Client: How does a nanobody grip a mostly helical surface where greasy side chains lie among charged ones? My target is an Immunity protein 30 domain-containing protein from Bacillaceae.

Target sequence: MTRKLTKAQREFLANYSDFLVEVEASLQYVSECYIKDDHDIGDRLMKSVMAGLEPYNEENLTLQSIFHEDETALRQLKTFIEAARWAIEVESSFPSEEQRMRFLHETLMPRLKNWKGSVDRYAIELA

Starting nanobody: QLQLVESGGGLVQPGGSLRLSCEASGSISSIFLMAWYRQAPGKQRELVAWILPPGVTRYADSVKGRFTISRDNAKNTVYLQMNSLRPEDTAIYYCAALDLGPDSVRRHWGKGTPVTVSS

Here is the predicted structure of the unmutated complex.
């Protein structure tokens, strides 16, 4: 039986989903920066965007209250935030452009997509 | 509560310049981005420019090279320097801010400032 979210939970989730859209767009822009060899700009943007996500980690009380019985969604959150933490230290974690681009496209963006999928499912199905 | 106040709009001739300001005040948790949007009569609101905390900027293709967004972090104020204005830039310009709190995500809009570019 699908449990209904409170009004506060629904409002948070809708706004959070919109924030994740901005995160996706920003990561596409990071990719463009790396393609243009603007690595300093790309790194600064990635770190800034990922730092904005830090409060909404696996210990966030609101996210826990929404997803507490959904082990798959909580795992997607945890793996995404782990990738975001590596991105904050991008220069040391991924010293070459190739490593940055592979991480961005093969790890960070897919994990964001998976987590956002769960967020959007809850926003739509429980609205 | 977060409040956004735009100023600096007005009437200007083609080729002219205007500088818009948007000051954020009130209950501010952590402003993640500030942006300018515009809406011409009968058209959808469109992104013009945004700026993130480290000073990284992004522009719509239609304004690149003519408009510059900047931020004064000490005043929580964002500016839009608009040069080489064209009649197509005529719109109501809106400031927006995405404010990230521990238990909230909030997008705020100003009331808008009109810009008219006409002979």
């Amino acid at each position: 039986m699908t449990r209904k979210l409170t009004k506060a939970q629904r409002e948070f989730l809708a706004n959070y989903s919109d924030f994740l859209v901005e995160v996706e767009a920003s990561l596409q822009y990071v990719s463009e920066c790396y393609i243009k060899d603007d690595h300093d700009i790309g790194d600064r943007l990635m770190k800034s965007v990922m730092a904005g996500l830090e409060p909404y980690n696996e210990e966030n009380l609101t996210l826990q209250s929404i997803f507490h019985e959904d082990e798959t969604a909580l795992r997607q959150l945890k793996t995404f935030i782990e990738a975001a933490r590596w991105a904050i230290e991008v220069e040391s974690s991924f010293p070459s452009e190739e490593q940055r681009m592979r991480f961005l496209h093969e790890t960070l963006m897919p994990r964001l997509k998976n987590w956002k999928g769960s967020v959007d499912r809850y926003a739509i199905e429980l609205a | 509560q977060l409040q956004l106040v735009e100023s600096g709009g007005g009437l200007v001739q083609p080729g002219g310049s205007l500088r818009l300001s948007c000051e954020a005040s009130g209950s501010i948790s952590s402003i993640f981005l500030m942006a300018w949007y515009r809406q011409a009569p009968g058209k959808q609101r469109e992104l013009v420019a945004w700026i993130l905390p480290p000073g990284v900027t992004r522009y719509a293709d239609s304004v690149k090279g003519r408009f510059t967004i900047s931020r004064d972090n000490a005043k929580n104020t964002v500016y839009l320097q608009m040069n080489s204005l064209r009649p197509e830039d005529t719109a109501i310009y809106y400031c927006a801010a995405l404010d990230l709190g521990p238990d909230s995500v909030r997008r705020h809009w100003g009331k808008g400032t009109p810009v008219t570019v006409s002979s």

Consultant: In general, it must cover nonpolar surface while leaving charges with water or a partner. Every structure and binding outcome we discuss is computed rather than measured. Numbering runs sequentially along each chain, without an antibody scheme, and each variant is compared with the reference, the best design so far.

Client: The binder's Pro54, in CDR2, rests against target Ser48 and makes a backbone hydrogen bond to Arg44. Could P54T boost predicted binding?

Consultant: No, it likely reduces binding, so the reference stands. Thr54 only grazes those residues, and binder Thr57 loses its backbone hydrogen bond to target Tyr29. In this sequence, proline's rigidity may help position the loop.

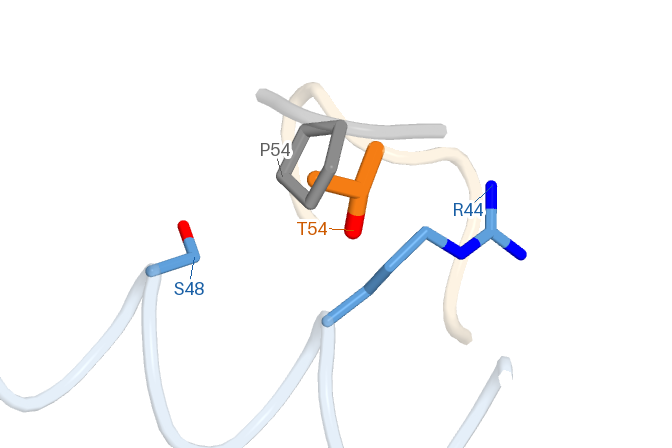
P54T beside target Arg44 and Ser48, with the old side chain gray, the new one orange and target residues blue. Only one of the repeated predictions is pictured each time, with dashes for its possible hydrogen bonds; a bond that most other predictions lack is treated as absent in the text.

Client: Binder Phe32, in CDR1, touches target Phe19, Val49 and Gly52, while the backbone of Pro102, in CDR3, hydrogen-bonds to target Asn60. Which way does predicted affinity move with F32M plus P102R?

Consultant: Downward, so neither is kept. The variant has no reliable bound arrangement from which to read contacts. Losing the aromatic ring or the proline's constraint could be responsible.

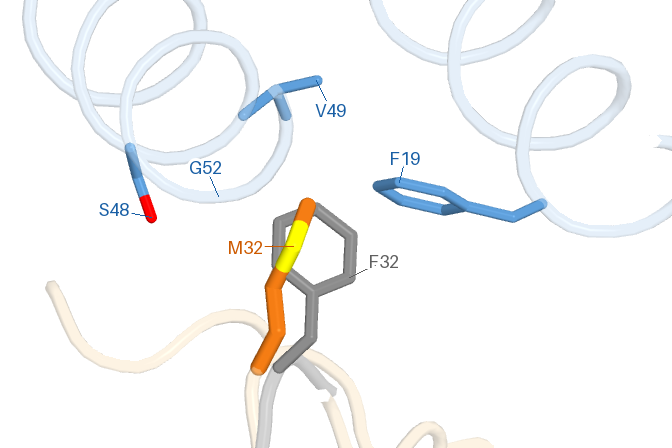
F32M with target Phe19, Ser48, Val49 and Gly52.

Client: Binder Leu52, in CDR2, contacts target Leu45. For predicted binding, is L52F an upgrade or a downgrade?

Consultant: Neither; it is a sideways move, and the reference stays. Phe52 reaches target Val49 as well as Leu45, but that extra nonpolar contact apparently brings little by itself.

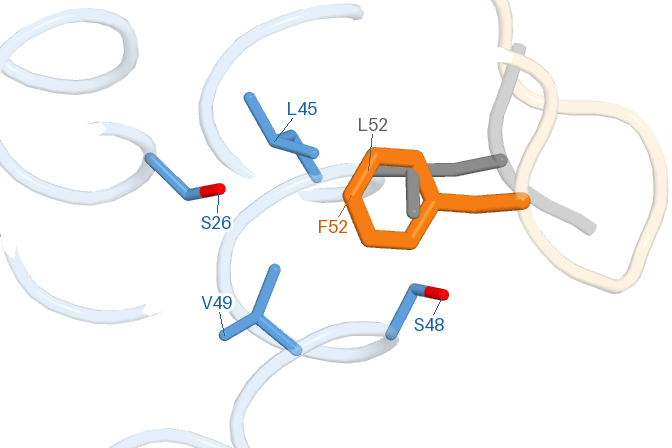
L52F with target Ser26, Leu45, Ser48 and Val49.

Client: Binder Arg58, in CDR2, lies against target Tyr29, and Phe32 still meets target Phe19, Val49 and Gly52. Gain, loss or no change from F32L with R58F?

Consultant: A large predicted loss, and the pair is dropped. No trustworthy placement emerges. Leucine may be a poor stand-in for the flat ring at 32, though this variant cannot separate the two substitutions.

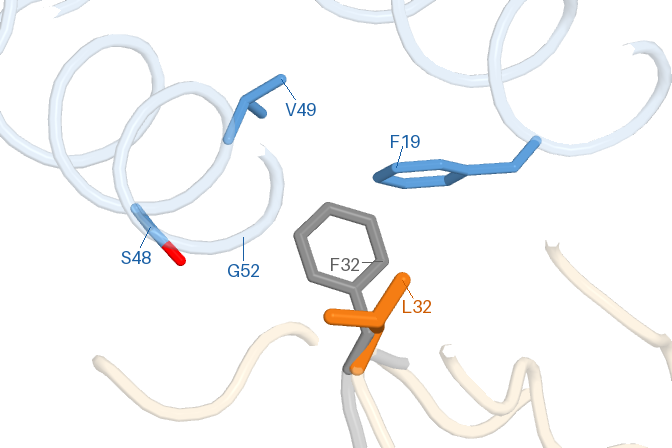
F32L, laid onto the reference's pose, with target Phe19, Ser48, Val49 and Gly52.

Client: Binder Asp99, in CDR3, has no steady target contact, while Leu52 touches target Leu45. If the binder carried L52F and D99L, would its modelled binding get stronger?

Consultant: Yes, it would, and both enter the reference. Phe52 meets target Leu45 and Val49, although binder Phe32 loses Val49 and Thr57 loses its bond to target Tyr29. Since L52F alone is level, D99L appears to make the difference, at least alongside Phe52. Leu99 has no steady target contact either, so the contacts don't explain why.

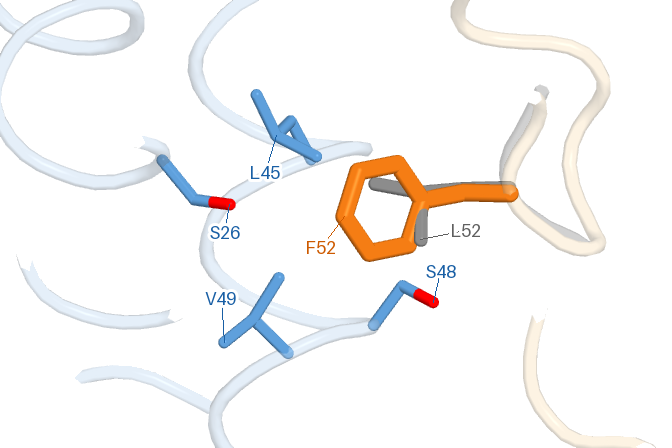
L52F with target Ser26, Leu45, Ser48 and Val49.

Client: Binder Phe32 now sits against target Phe19, Ser48 and Gly52. Could F32A improve predicted binding?

Consultant: No, it likely reduces binding sharply, so Phe32 stays. The binder has no dependable placement. Alanine's methyl group probably cannot cover the helix surface that glycine, lacking a side chain, leaves open.

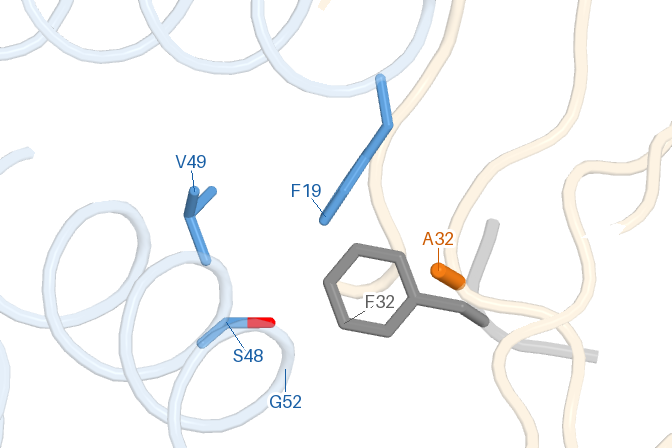
F32A with target Phe19, Ser48, Val49 and Gly52.

Client: Binder Pro54 still touches target Ser48 and bonds through its backbone to Arg44. Where does predicted affinity move with P54T on this reference?

Consultant: Upward, and Thr54 is carried forward. It keeps the Arg44 bond. Binder Phe52 trades target Leu45 for Ser48, which Phe32 releases; binder Lys64 reaches target Tyr29; and binder Arg58 loses a hydrogen bond to the backbone of target Ala25. The same substitution hurts the starting design, so its effect seems to depend on context, perhaps on how the loop settles around Phe52.

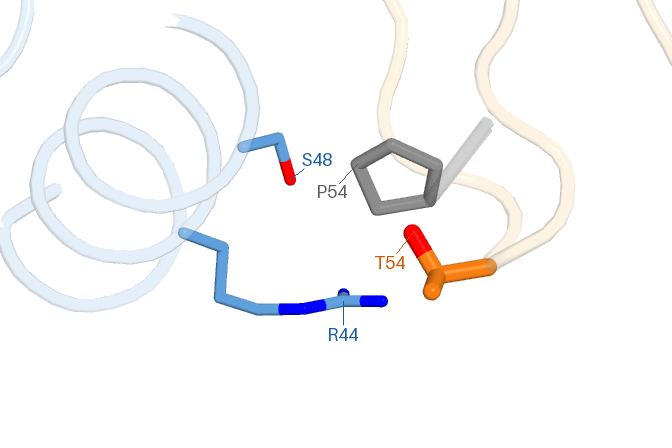
P54T with target Arg44 and Ser48.

Client: Binder Arg58 now lies along target Ala25, Ser26 and Tyr29. Gain, loss or no change from R58F alone?

Consultant: A large predicted gain, making this the reference. Phe58 keeps those neighbors and adds target Leu45. Binder Tyr37 and Leu47 gain contact with target Glu22, and Trp50 with target Phe19, while Phe52 loses target Val49. An uncharged ring probably suits this largely nonpolar patch better than arginine. That casts suspicion on F32L in the earlier pair, although the background differs.

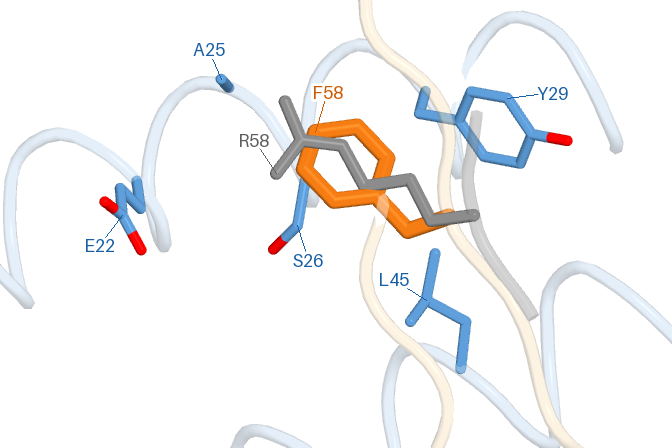
R58F with target Glu22, Ala25, Ser26, Tyr29 and Leu45.

Client: Binder Phe52 rests on target Ser48. With F52M, would computed binding get stronger?

Consultant: No, it would weaken instead, so Phe52 remains. Met52 touches target Ser48 and Val49, and binder Phe32 regains target Phe19. However, binder Trp50 exchanges target Phe19 and Glu22 for Leu45, giving up a hydrogen bond to Glu22. Here the ring at 52 may help hold Trp50 in place.

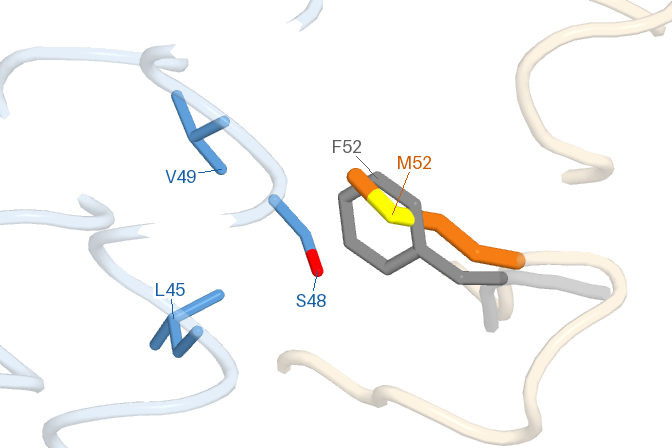
F52M with target Leu45, Ser48 and Val49.

Client: Binder Phe32 now leans only on target Gly52. Could F32V boost predicted binding?

Consultant: No, it likely weakens binding greatly, and the reference is unchanged. No convincing bound arrangement appears. Short, branched valine probably lacks the ring's reach, suggesting that a residue with few partners can still matter a great deal.

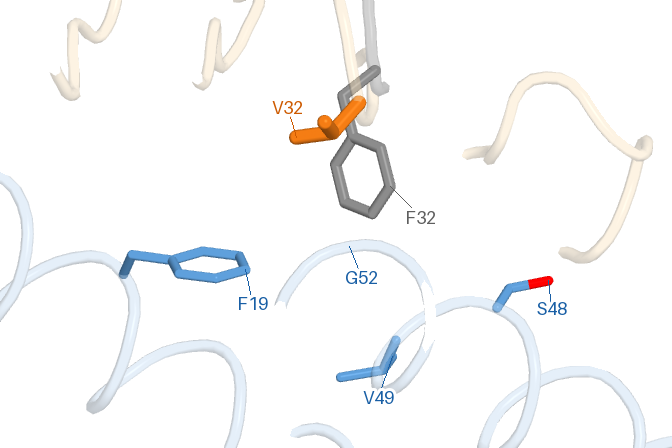
F32V with target Phe19, Ser48, Val49 and Gly52.

Client: In the binder's CDR3, Ser104 makes a backbone hydrogen bond to target Tyr56, and Arg107 forms a salt bridge with target Glu22. Which way does predicted affinity move with S104F and R107K?

Consultant: It stays about level, and neither is adopted. Both interactions persist, and binder Phe52 picks up target Val49. Plausibly the backbone bond needs no particular side chain, while lysine preserves the positive charge.

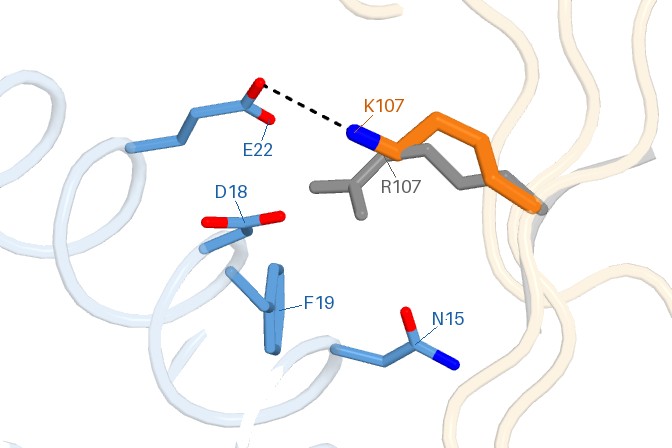
R107K with target Asn15, Asp18, Phe19 and Glu22.

Client: Binder Thr57, in CDR2, only brushes target Tyr29 and Leu45. Is T57Y an upgrade or a downgrade for modelled binding?

Consultant: Neither, so the reference holds. Tyr57 reaches target Ile41, but that contact may be too peripheral to matter.

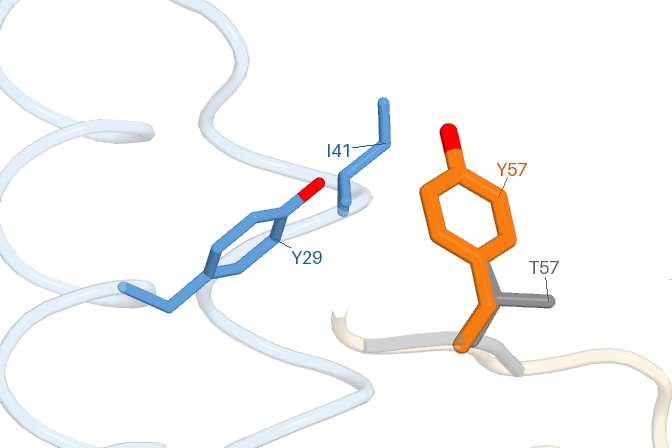
T57Y with target Tyr29 and Ile41.

Client: Gain, loss or no change from T57L, at that same lightly engaged threonine?

Consultant: Essentially no predicted change, and Thr57 stays. Leucine likewise just skims target Tyr29 and Leu45, suggesting that this side chain contributes little.

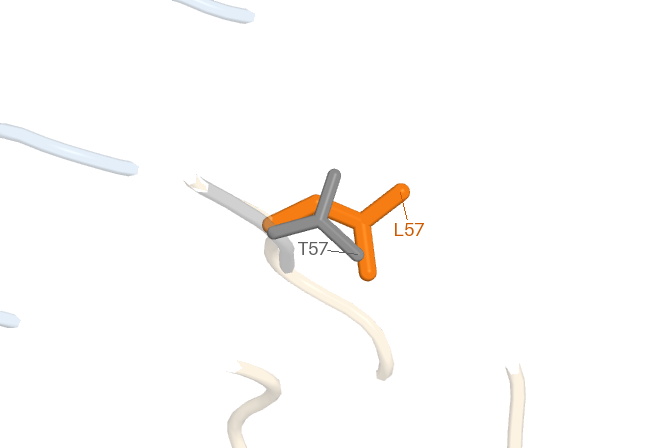
T57L, with no target residue near enough to be drawn.

Client: In the binder's CDR3, Leu98 and Leu100 both touch target Phe19, and Leu100 also meets target Gly52 and Tyr56. Would L98R with L100V strengthen predicted binding?

Consultant: No, it would weaken greatly, and both are discarded. The binder shifts. Arg98 contacts Phe19 and forms a salt bridge with target Glu22, while Val100 touches only target Ala51. Binder Leu33, Trp50 and Val56 find new contacts, but Phe32 loses target Gly52, and Tyr37 and Leu47 no longer press against Glu22. The new charge pair apparently cannot offset the disrupted packing, though neither substitution can be blamed alone.

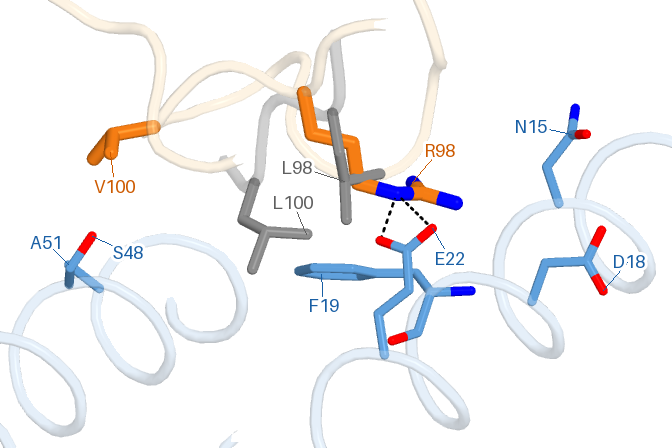
L98R and L100V, with the old binder laid onto the new pose, beside target Asn15, Asp18, Phe19, Glu22, Ser48 and Ala51.

Client: Binder Phe32 contacts target Gly52, and binder Phe52 contacts target Ser48. Could F32Y with F52L boost predicted binding?

Consultant: No, it likely reduces binding severely, so neither is kept. Tyr32 touches target Phe19 and Gly52 and hydrogen-bonds to the backbone of Ser48, a residue Leu52 also contacts. Binder Leu47 loses target Glu22, while Trp50 gains target Leu45 but loses Phe19 and its Glu22 hydrogen bond. That echoes F52M and may reflect the missing ring at 52, but the added hydroxyl could also contribute.

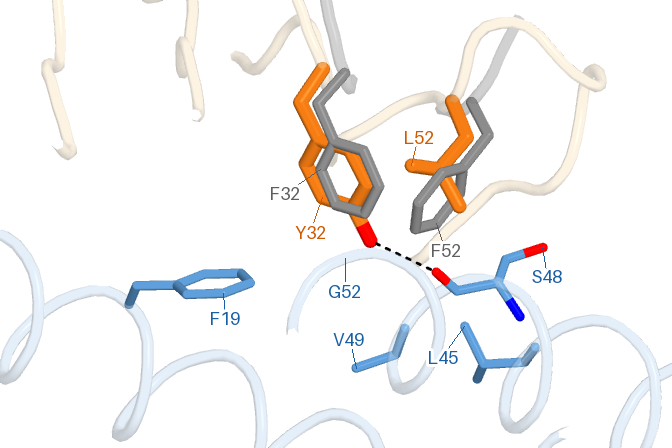
F32Y and F52L with target Phe19, Leu45, Ser48, Val49 and Gly52.

Client: Which design is best overall?

Consultant: The one carrying L52F, P54T, R58F and D99L. It is predicted to bind far better than the start, with a confidently modelled interface.

Final sequence: QLQLVESGGGLVQPGGSLRLSCEASGSISSIFLMAWYRQAPGKQRELVAWIFPTGVTFYADSVKGRFTISRDNAKNTVYLQMNSLRPEDTAIYYCAALLLGPDSVRRHWGKGTPVTVSS

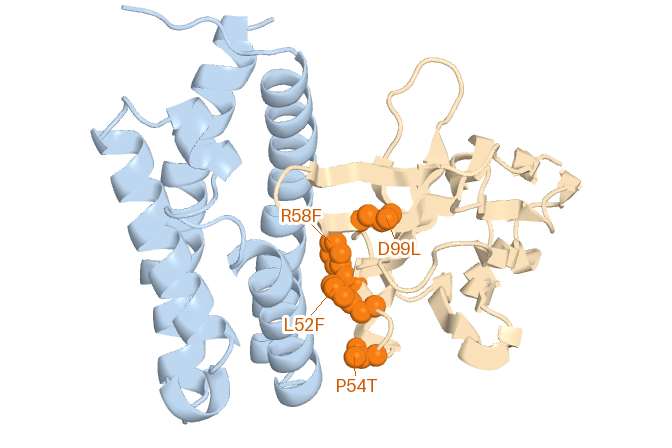
The whole final complex, with the target pale blue, the binder pale orange and side chains that differ from the start as orange spheres.

Client: What does this target want from a binder?

Consultant: The predictions favor phenylalanine at binder position 32 over target Gly52, at 58 against target Ala25, Ser26, Tyr29 and Leu45, and, in the final context, at 52 beside target Ser48. They favor keeping nonpolar Trp50, Leu98 and Leu100 around target Phe19. Target Glu22 takes hydrogen bonds from binder Tyr37 and Trp50 and pairs with a positive side chain at 107, while the CDR3 backbone bonds to target Asn15, Tyr56 and Asn60.

Binder positions 57 and 104 appear tolerant, and the benefits of Thr54 and Leu99 may depend on their surroundings. The predictions argue against shrinking Phe32, removing the ring at 52 from the final design, or swapping Leu98 and Leu100 together for a charged and a shorter side chain, even when a new salt bridge results.